# Reading an antibody interface, side chain by side chain

The starting design is an antibody Fv whose heavy and light chains sit against a nucleotidyltransferase domain-containing protein from an Acidobacteriota bacterium.

Target sequence: MPSPAPNGSSPSLAVKSNNQAAVERAVRGWARQVGDRHPEVRRIVWFGSRVHGIPAPGSDVDLCLVLAHSDKPFRERIGDYLPFGFPVGLDLFPYTLGELDRLRLEHPSWHRALTSGVDLMPLADDARG

Starting design: VH: EVQLVESGGGLVQPGGSLRLSCAASGFSVSTERIHWVRQAPGKGLEWVAVVNAGAGKSNYADSVKGRFTISADTSKNTAYLQMNSLRAEDTAVYYCSREDPLLNGAFEYWGQGTLVTVSS VL: DIQMTQSPSSLSASVGDRVTITCRASQDIDNDLAWYQQKPGKAPKLLIYSANILLSGVPSRFSGSRSGTDFTLTISSLQPEDFATYYCQQNDNRRGRTTFGQGTKVEIK

Backbone model:
Amino acid sequence: MPSPAPNGSSPSLAVKSNNQAAVERAVRGWARQVGDRHPEVRRIVWFGSRVHGIPAPGSDVDLCLVLAHSDKPFRERIGDYLPFGFPVGLDLFPYTLGELDRLRLEHPSWHRALTSGVDLMPLADDARG
Amino acid sequence: EVQLVESGGGLVQPGGSLRLSCAASGFSVSTERIHWVRQAPGKGLEWVAVVNAGAGKSNYADSVKGRFTISADTSKNTAYLQMNSLRAEDTAVYYCSREDPLLNGAFEYWGQGTLVTVSS
Amino acid sequence: DIQMTQSPSSLSASVGDRVTITCRASQDIDNDLAWYQQKPGKAPKLLIYSANILLSGVPSRFSGSRSGTDFTLTISSLQPEDFATYYCQQNDNRRGRTTFGQGTKVEIK
């Protein structure tokens, strides 16, 4: 009875940057959940080295969340959007729209980096309503 | 820095076809939503279509659905609007614009427009 | 589909006047509304997004507000360069199916 090779090699997602497909699935799954749960999130942009460069092993996923509003200081928002278990580190940047406008003026290179990323909220199919 | 340049407008007979181009610089069409918006002479702005090339998704206004196709070629950093079965009411200046996710989907950057005239 | 009903279609005003333009959405669109200015022969220029956030570099005499599905653009003291046509736009982040109001032409009296 031939058995396929067991999946005995456990992927170590913490140190294997070349498993980009698994990271992408995790990122897109997380983005879908956040979009479903959090109507204040207008957009999610994936940026940084995993999108534009050659990622170093174990590189973080860099994510900008565009918020319509927030009653919390920036650092206190992050916990609202963190996933359960993720294959690599996450850097979340949950900015309000007003804060993003200020970044445009005060930190234009940073703002440009945020806008050059991949939009993780693809266009929904037409729903007749 | 960010720039959009439309081309391909001209005079065409009803029932004809025309392809418009939107050449982008200062950003990648693979990562942004590109829209076409038209304006008939003396009239207001009318949204036509959107493409998200990275996701392979597009949507169209009902007035053009089935006749127009929006697409993008990421190697040329250019979006296109293929217009078939053209009608007199398609006569307009056609603009392309980039939807900005950090401006809640507003359109900060527009091209200069290209005129399409559909006339016998 | 979301329809944007803009009023008035035109108005005449003098330099220094307070000008108010209204858009009504056919359904709740939250704050997902932008305002544009357009001069003849030019592409539209973004003024305000998210109903009330003024784009950097736009003069502070422009402001936006929302009450339910009614949105207002106000020019507190009209200047010569403000004679133009103004459009509202609802921004559909999910489907990208945006729609514009019919426009309001602001003319010199």

Numbering is sequential along each chain. Heavy-chain Glu99 pairs with target Arg43, and light-chain Asp30 and Asp32 pair with target Arg42. Several heavy-chain residues surround Leu123 in an aspartate-rich target loop, while the third heavy-chain loop reaches the target's helices.

The structures and binding effects here may be plausible, but all are computed rather than measured. Each candidate is compared with the baseline, the best design so far, and its mutations carry forward only if it does better.

## Around target Leu123 and Leu97

Do heavy-chain Asn52 to Tyr and light-chain Arg94 to Lys and Gly96 to Ala leave affinity intact? No, predicted affinity drops sharply. In the baseline, Asn52 rests against target Leu123, Gly96 grazes it, and Arg94 hydrogen-bonds to the backbone of target Gly35 and Ala124. The candidate has no reliable placement, so the cause stays open.

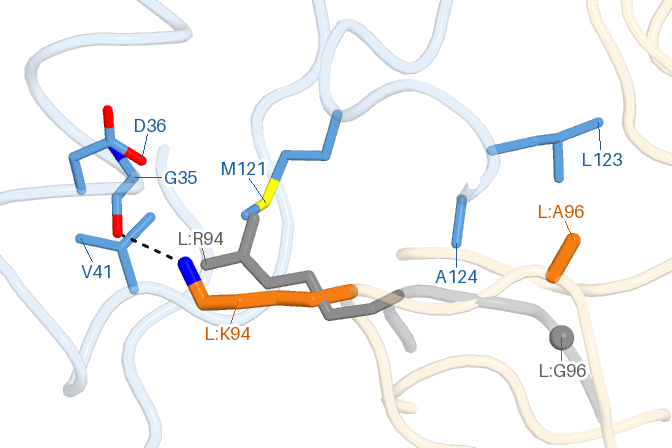
Light-chain Arg94 to Lys and Gly96 to Ala near target Gly35, Leu123 and Ala124, with old side chains gray, new ones orange and target residues blue. In every panel, a dashed line is a polar contact in that particular model; only those that persist from model to model count as bonds in the text.

Would heavy-chain Asn104 to Arg make the antibody bind any differently? Yes, it is predicted to bind more strongly, and this becomes the baseline. Both side chains lie against target Leu97, but arginine also brings its positive charge near target Arg42, hardly an obvious benefit. The gain may lie elsewhere: heavy-chain Ser30, Thr31 and Ala55 pick up hydrogen bonds to the target backbone at Gly117 and Asp119, although heavy-chain Arg33 loses its salt bridge to the latter.

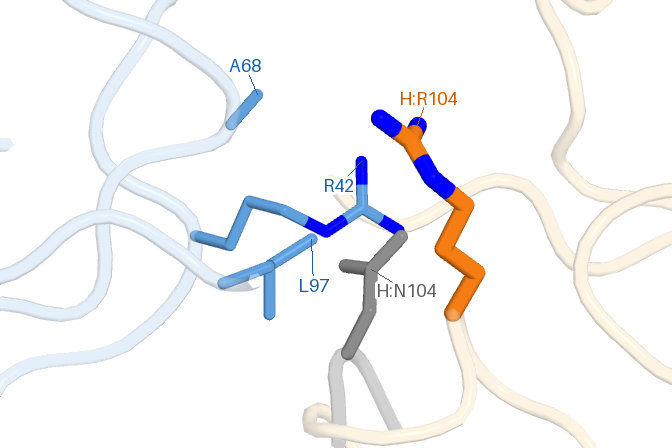
Heavy-chain Asn104 to Arg beside target Arg42 and Leu97.

## Along the target backbone at Asp119

Any binding penalty from heavy-chain Asn52 to Tyr, Ala55 to Gln and Arg104 to Asn? Yes, a predicted penalty. Tyr52 keeps contact with target Asp119 and Leu123 but lacks asparagine's hydrogen bond to target Met121. Gln55 leaves target Asp119 and Leu120 for Pro122 and Leu123, while Asn104 still touches target Leu97. The rearranged backbone bonds may be responsible.

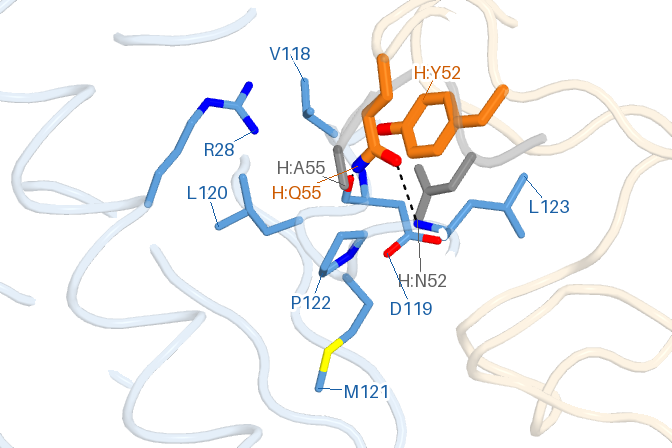
Heavy-chain Asn52 to Tyr and Ala55 to Gln along target Asp119 through Leu123.

Do heavy-chain Asn52 to Tyr, Ala55 to Gln and Glu99 to Gln make a weaker binder? Yes, a much weaker one in the prediction, with no dependable pose. Two partners of target Asp119 change just as the charge that pairs with target Arg43 disappears, and any of these could matter.

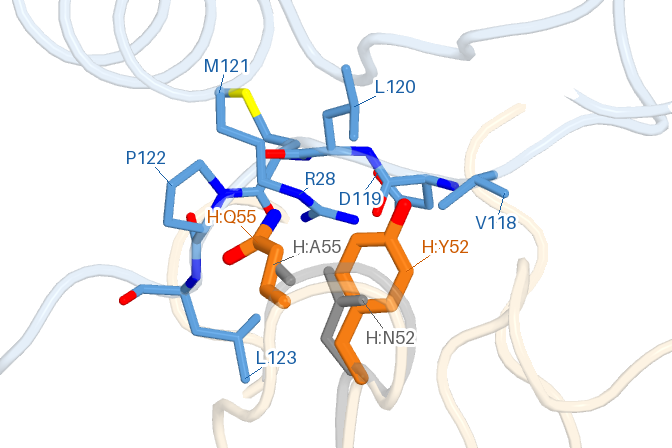
Heavy-chain Ala55 to Gln and Asn52 to Tyr, overlaid on the baseline pose near target Asp119 and Leu123.

Are heavy-chain Ala55 to Ile and Glu99 to Trp, with light-chain Asn93 to Trp, expected to enhance or reduce affinity? To reduce it greatly. Glu99 and Asn93 both offer polar groups to target Arg43, and bulky tryptophans seem poor substitutes. No convincing complex emerges to check that idea.

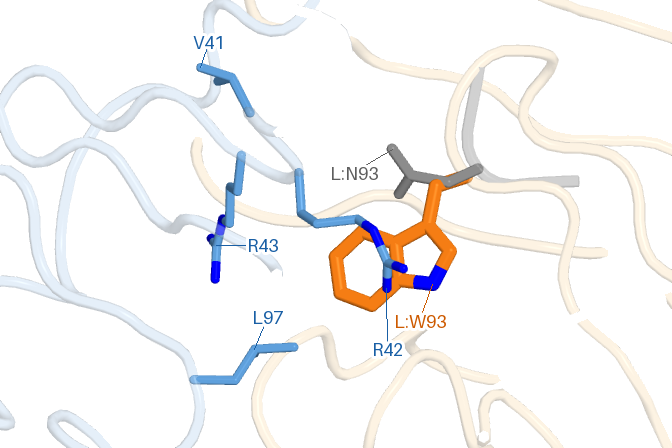
Light-chain Asn93 to Trp beside target Arg42 and Arg43.

Does affinity survive heavy-chain Arg33 to Gly, Val50 to Ile and Ala55 to Leu? No, computed affinity falls steeply and the placement becomes uncertain. Glycine removes a long side chain lying against target Arg43 and Leu123, while leucine adds bulk where alanine meets target Leu120. Val50 has only a glancing contact to lose.

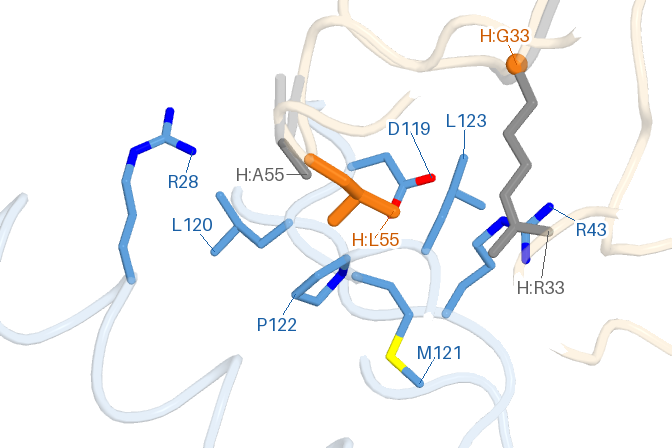
Heavy-chain Arg33 to Gly and Ala55 to Leu, overlaid on the baseline pose near target Arg43, Leu120 and Leu123.

## The target's arginine pair and acidic loop

Would heavy-chain Ser30 to Phe, with light-chain Asp32 to Gln and Arg95 to Tyr, change binding? Yes, modelled binding is far weaker, without a settled pose. Ser30 bonds to target Asp119 through its backbone, while Asp32 and Arg95 form salt bridges with target Arg42 and Asp126. Removing both charges plausibly contributes.

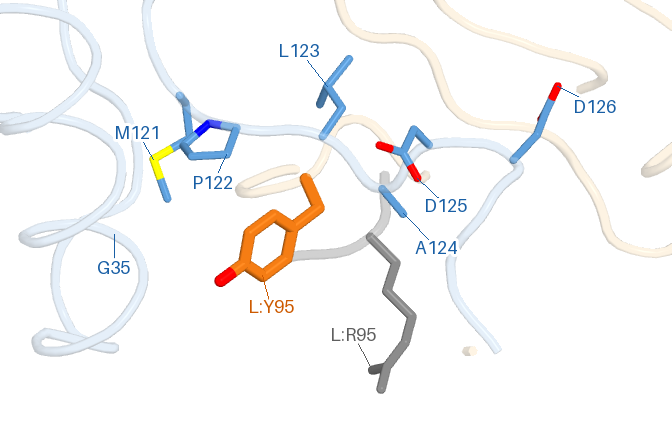
Light-chain Arg95 to Tyr near target Ala124 and Asp126.

Any penalty from heavy-chain Ala55 to Gln alone? Yes, a large predicted one, and no trustworthy pose. Alanine sits close enough for a backbone-to-backbone hydrogen bond with target Asp119, an approach that glutamine may obstruct. Context seems to matter, since Gln55 does find a place, at a smaller cost, alongside heavy-chain Tyr52 and Asn104.

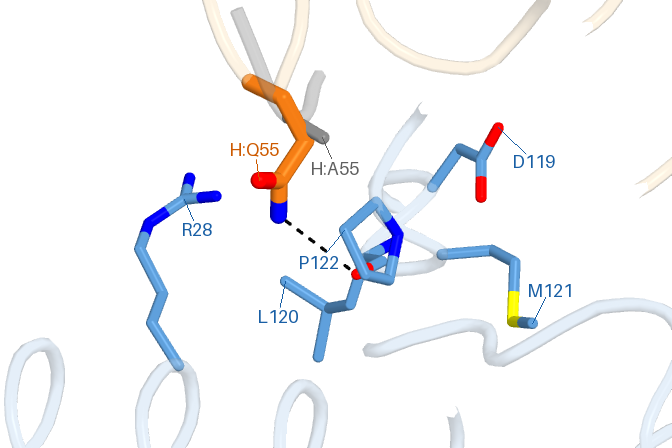
Heavy-chain Ala55 to Gln beside target Asp119 and Leu120.

Is the antibody a weaker binder with heavy-chain Arg33 to Asn and Lys57 to Arg, plus light-chain Asn93 to Gln? Yes, it is predicted to be far weaker. It also sits differently: the old residues meet target Arg42, Arg43 and Leu123, whereas their replacements gather around target Phe84, with Gln93 also bonding to target Gln33. These new contacts apparently do not repay the loss of the old ones.

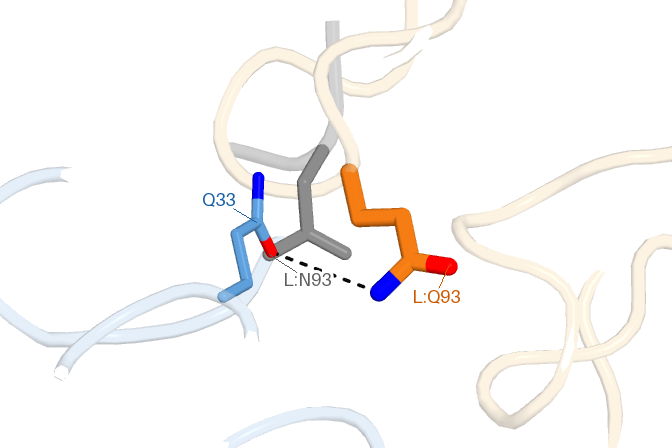
Light-chain Asn93 to Gln near target Gln33, with the old binder overlaid on the new pose.

Should light-chain Asp32 to Ala raise or lower affinity? It is expected to lower it greatly. Alanine cannot form aspartate's salt bridge with target Arg42, and the antibody no longer docks convincingly. Because this mutation comes alone, it suggests that the charge pair is an anchor.

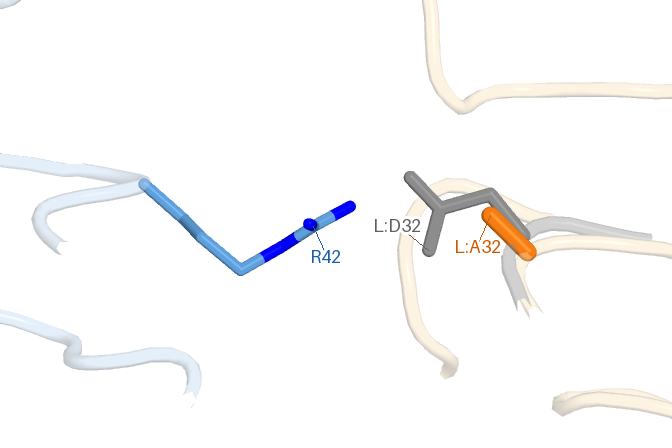
Light-chain Asp32 to Ala, overlaid on the baseline pose beside target Arg42.

Do heavy-chain Ser30 to Glu and light-chain Arg95 to Lys and Gly96 to Thr preserve affinity? No, predicted affinity plunges, leaving no clear pose. Lysine keeps the charge that pairs with target Asp126, but changes its shape. Glu30 might repel target Asp119, or Thr96 might strain its own loop, but the effects cannot be separated.

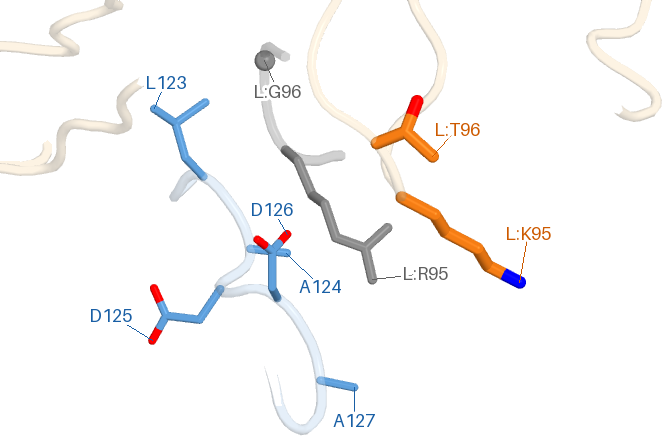
Light-chain Arg95 to Lys and Gly96 to Thr, overlaid on the baseline pose near target Leu123 and Asp126.

Would light-chain Asn93 to Leu alter binding? Yes, computed binding is much weaker and the pose unreliable. Asparagine hydrogen-bonds to target Arg43 and the backbone of target Arg42. Leucine is similar in size but nonpolar, so the missing amide is the likely problem.

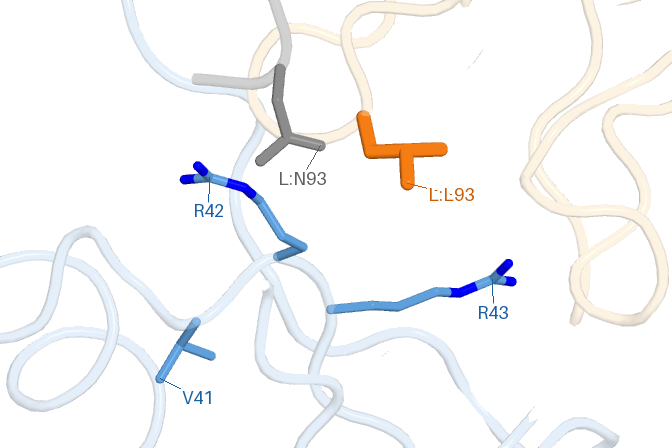
Light-chain Asn93 to Leu beside target Arg42 and Arg43.

Any cost to heavy-chain Asn59 to Ile? Yes, a steep one in predicted binding. Isoleucine nestles against target Leu123, Ala124 and Asp125 but gives up asparagine's hydrogen bond to the Ala124 backbone. Contacts elsewhere shuffle too, with light-chain Asn93 losing its bond to target Arg42. Extra packing seems a poor trade for these polar links.

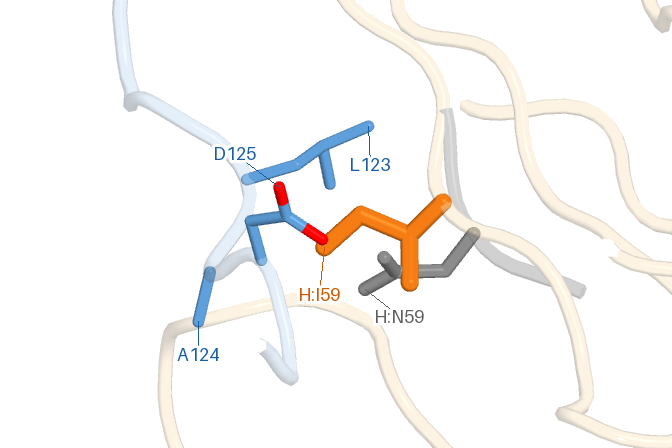
Heavy-chain Asn59 to Ile against target Leu123, Ala124 and Asp125.

Do heavy-chain Gly105 to Ser and light-chain Arg94 to Ser and Arg95 to Glu weaken binding? Yes, severely in the prediction, with no firm placement. Gly105 only brushes target Arg42, but Arg94 bonds to target Gly35 and Arg95 pairs with target Asp126. Glutamate could turn that last attraction into repulsion, though it is not tested alone.

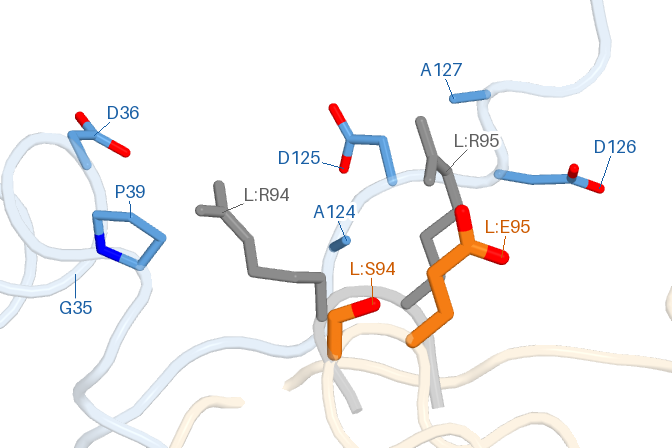
Light-chain Arg95 to Glu and Arg94 to Ser near target Gly35, Ala124 and Asp126.

## Where the heavy chain meets loop, strand and helices

Are heavy-chain Glu32 to Gln, Asn52 to Tyr and Arg104 to Asn expected to enhance or reduce affinity? To enhance it, and all three enter the baseline. Glu32 has no steady partner, but in a shifted pose Gln32 hydrogen-bonds to the backbone of target Thr115 and Gly117. Tyr52 drops the bond to target Met121, bonds to the target Asp119 backbone and lies against target Pro122 and Leu123. The restored Asn104 touches target Leu97 without putting a positive charge near target Arg42.

The same Tyr52 and Asn104 lose when accompanied by heavy-chain Gln55 instead of Gln32, so the difference may come from gaining Gln32, keeping Ala55, or both.

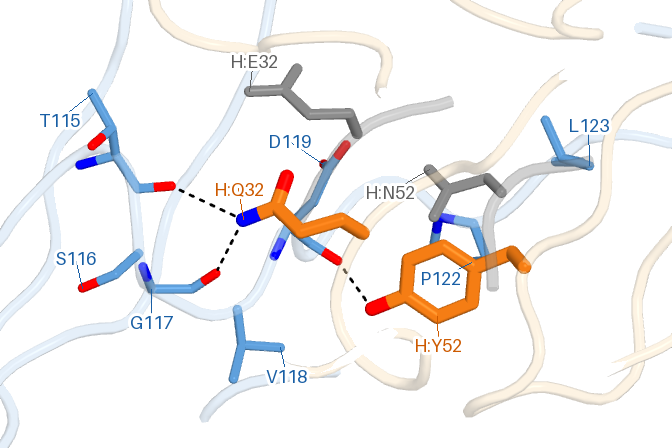
Heavy-chain Asn52 to Tyr and Glu32 to Gln near target Thr115, Gly117, Asp119 and Leu123.

Does heavy-chain Glu99 to Gln leave affinity intact? No, predicted affinity drops a long way. Glutamine has nearly the same shape but no charge, and the salt bridge with target Arg43 dwindles to a faint touch. Heavy-chain Thr31 also loses its backbone bond to target Asp119. The negative charge appears to be what counts here.

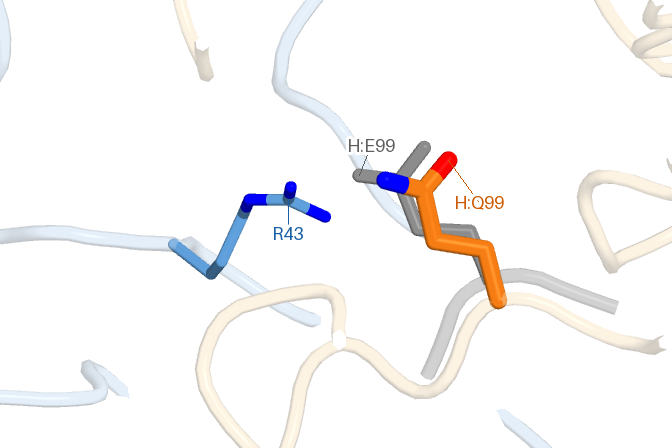
Heavy-chain Glu99 to Gln beside target Arg43.

Would heavy-chain Val50 to Thr and Leu103 to Tyr, with light-chain Arg97 to Tyr, make any difference? Yes, modelled binding is stronger, and all three are kept. Leu103 scarcely reaches target Arg104, whereas Tyr103 hydrogen-bonds to target Asp101, Arg104 and His111 and packs against the aspartate and histidine. Thr50 keeps valine's contact with target Leu123, and Tyr97 trades a salt bridge with target Asp126 for packing against target Arg128. A ring tipped with a hydroxyl plausibly suits the polar helical patch, but Tyr103 cannot be credited alone.

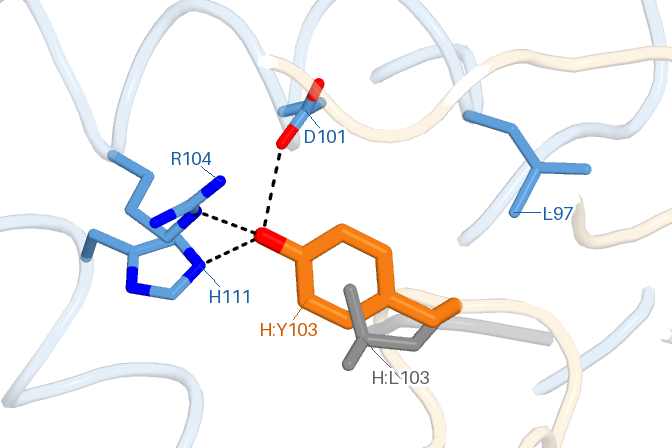
Heavy-chain Leu103 to Tyr among target Asp101, Arg104 and His111.

## The interface as a whole

This candidate is the best overall, with a confidently modelled interface and far better predicted binding than the start. It carries heavy-chain Gln32, Thr50, Tyr52 and Tyr103, plus light-chain Tyr97.

Final design: VH: EVQLVESGGGLVQPGGSLRLSCAASGFSVSTQRIHWVRQAPGKGLEWVATVYAGAGKSNYADSVKGRFTISADTSKNTAYLQMNSLRAEDTAVYYCSREDPLYNGAFEYWGQGTLVTVSS VL: DIQMTQSPSSLSASVGDRVTITCRASQDIDNDLAWYQQKPGKAPKLLIYSANILLSGVPSRFSGSRSGTDFTLTISSLQPEDFATYYCQQNDNRRGYTTFGQGTKVEIK

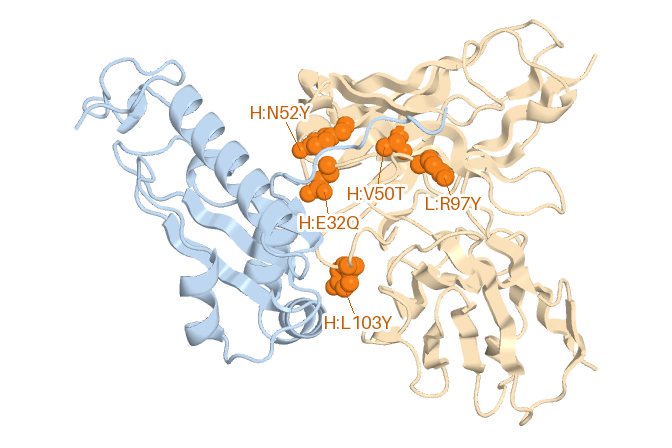
The whole final complex, with the target pale blue, the binder pale orange and side chains that differ from the start as orange spheres.

The predictions favor acidic partners for the target's arginine pair: light-chain Asp32 for Arg42 and heavy-chain Glu99 for Arg43. Along the target loop, they favor side chains that hydrogen-bond to its backbone, as heavy-chain Gln32, Arg33, Tyr52 and Asn59 do, together with packing around target Leu123. At the helices, the favored design combines nonpolar heavy-chain Leu102 with the polar aromatic Tyr103.

They argue against removing either acidic anchor or swapping heavy-chain Asn59 for a hydrophobic residue. In the earlier pose, they also disfavor a nonpolar replacement for light-chain Asn93 and anything bulky in place of heavy-chain Ala55. This target appears to welcome added packing as long as its key charge pairs and backbone hydrogen bonds are looked after.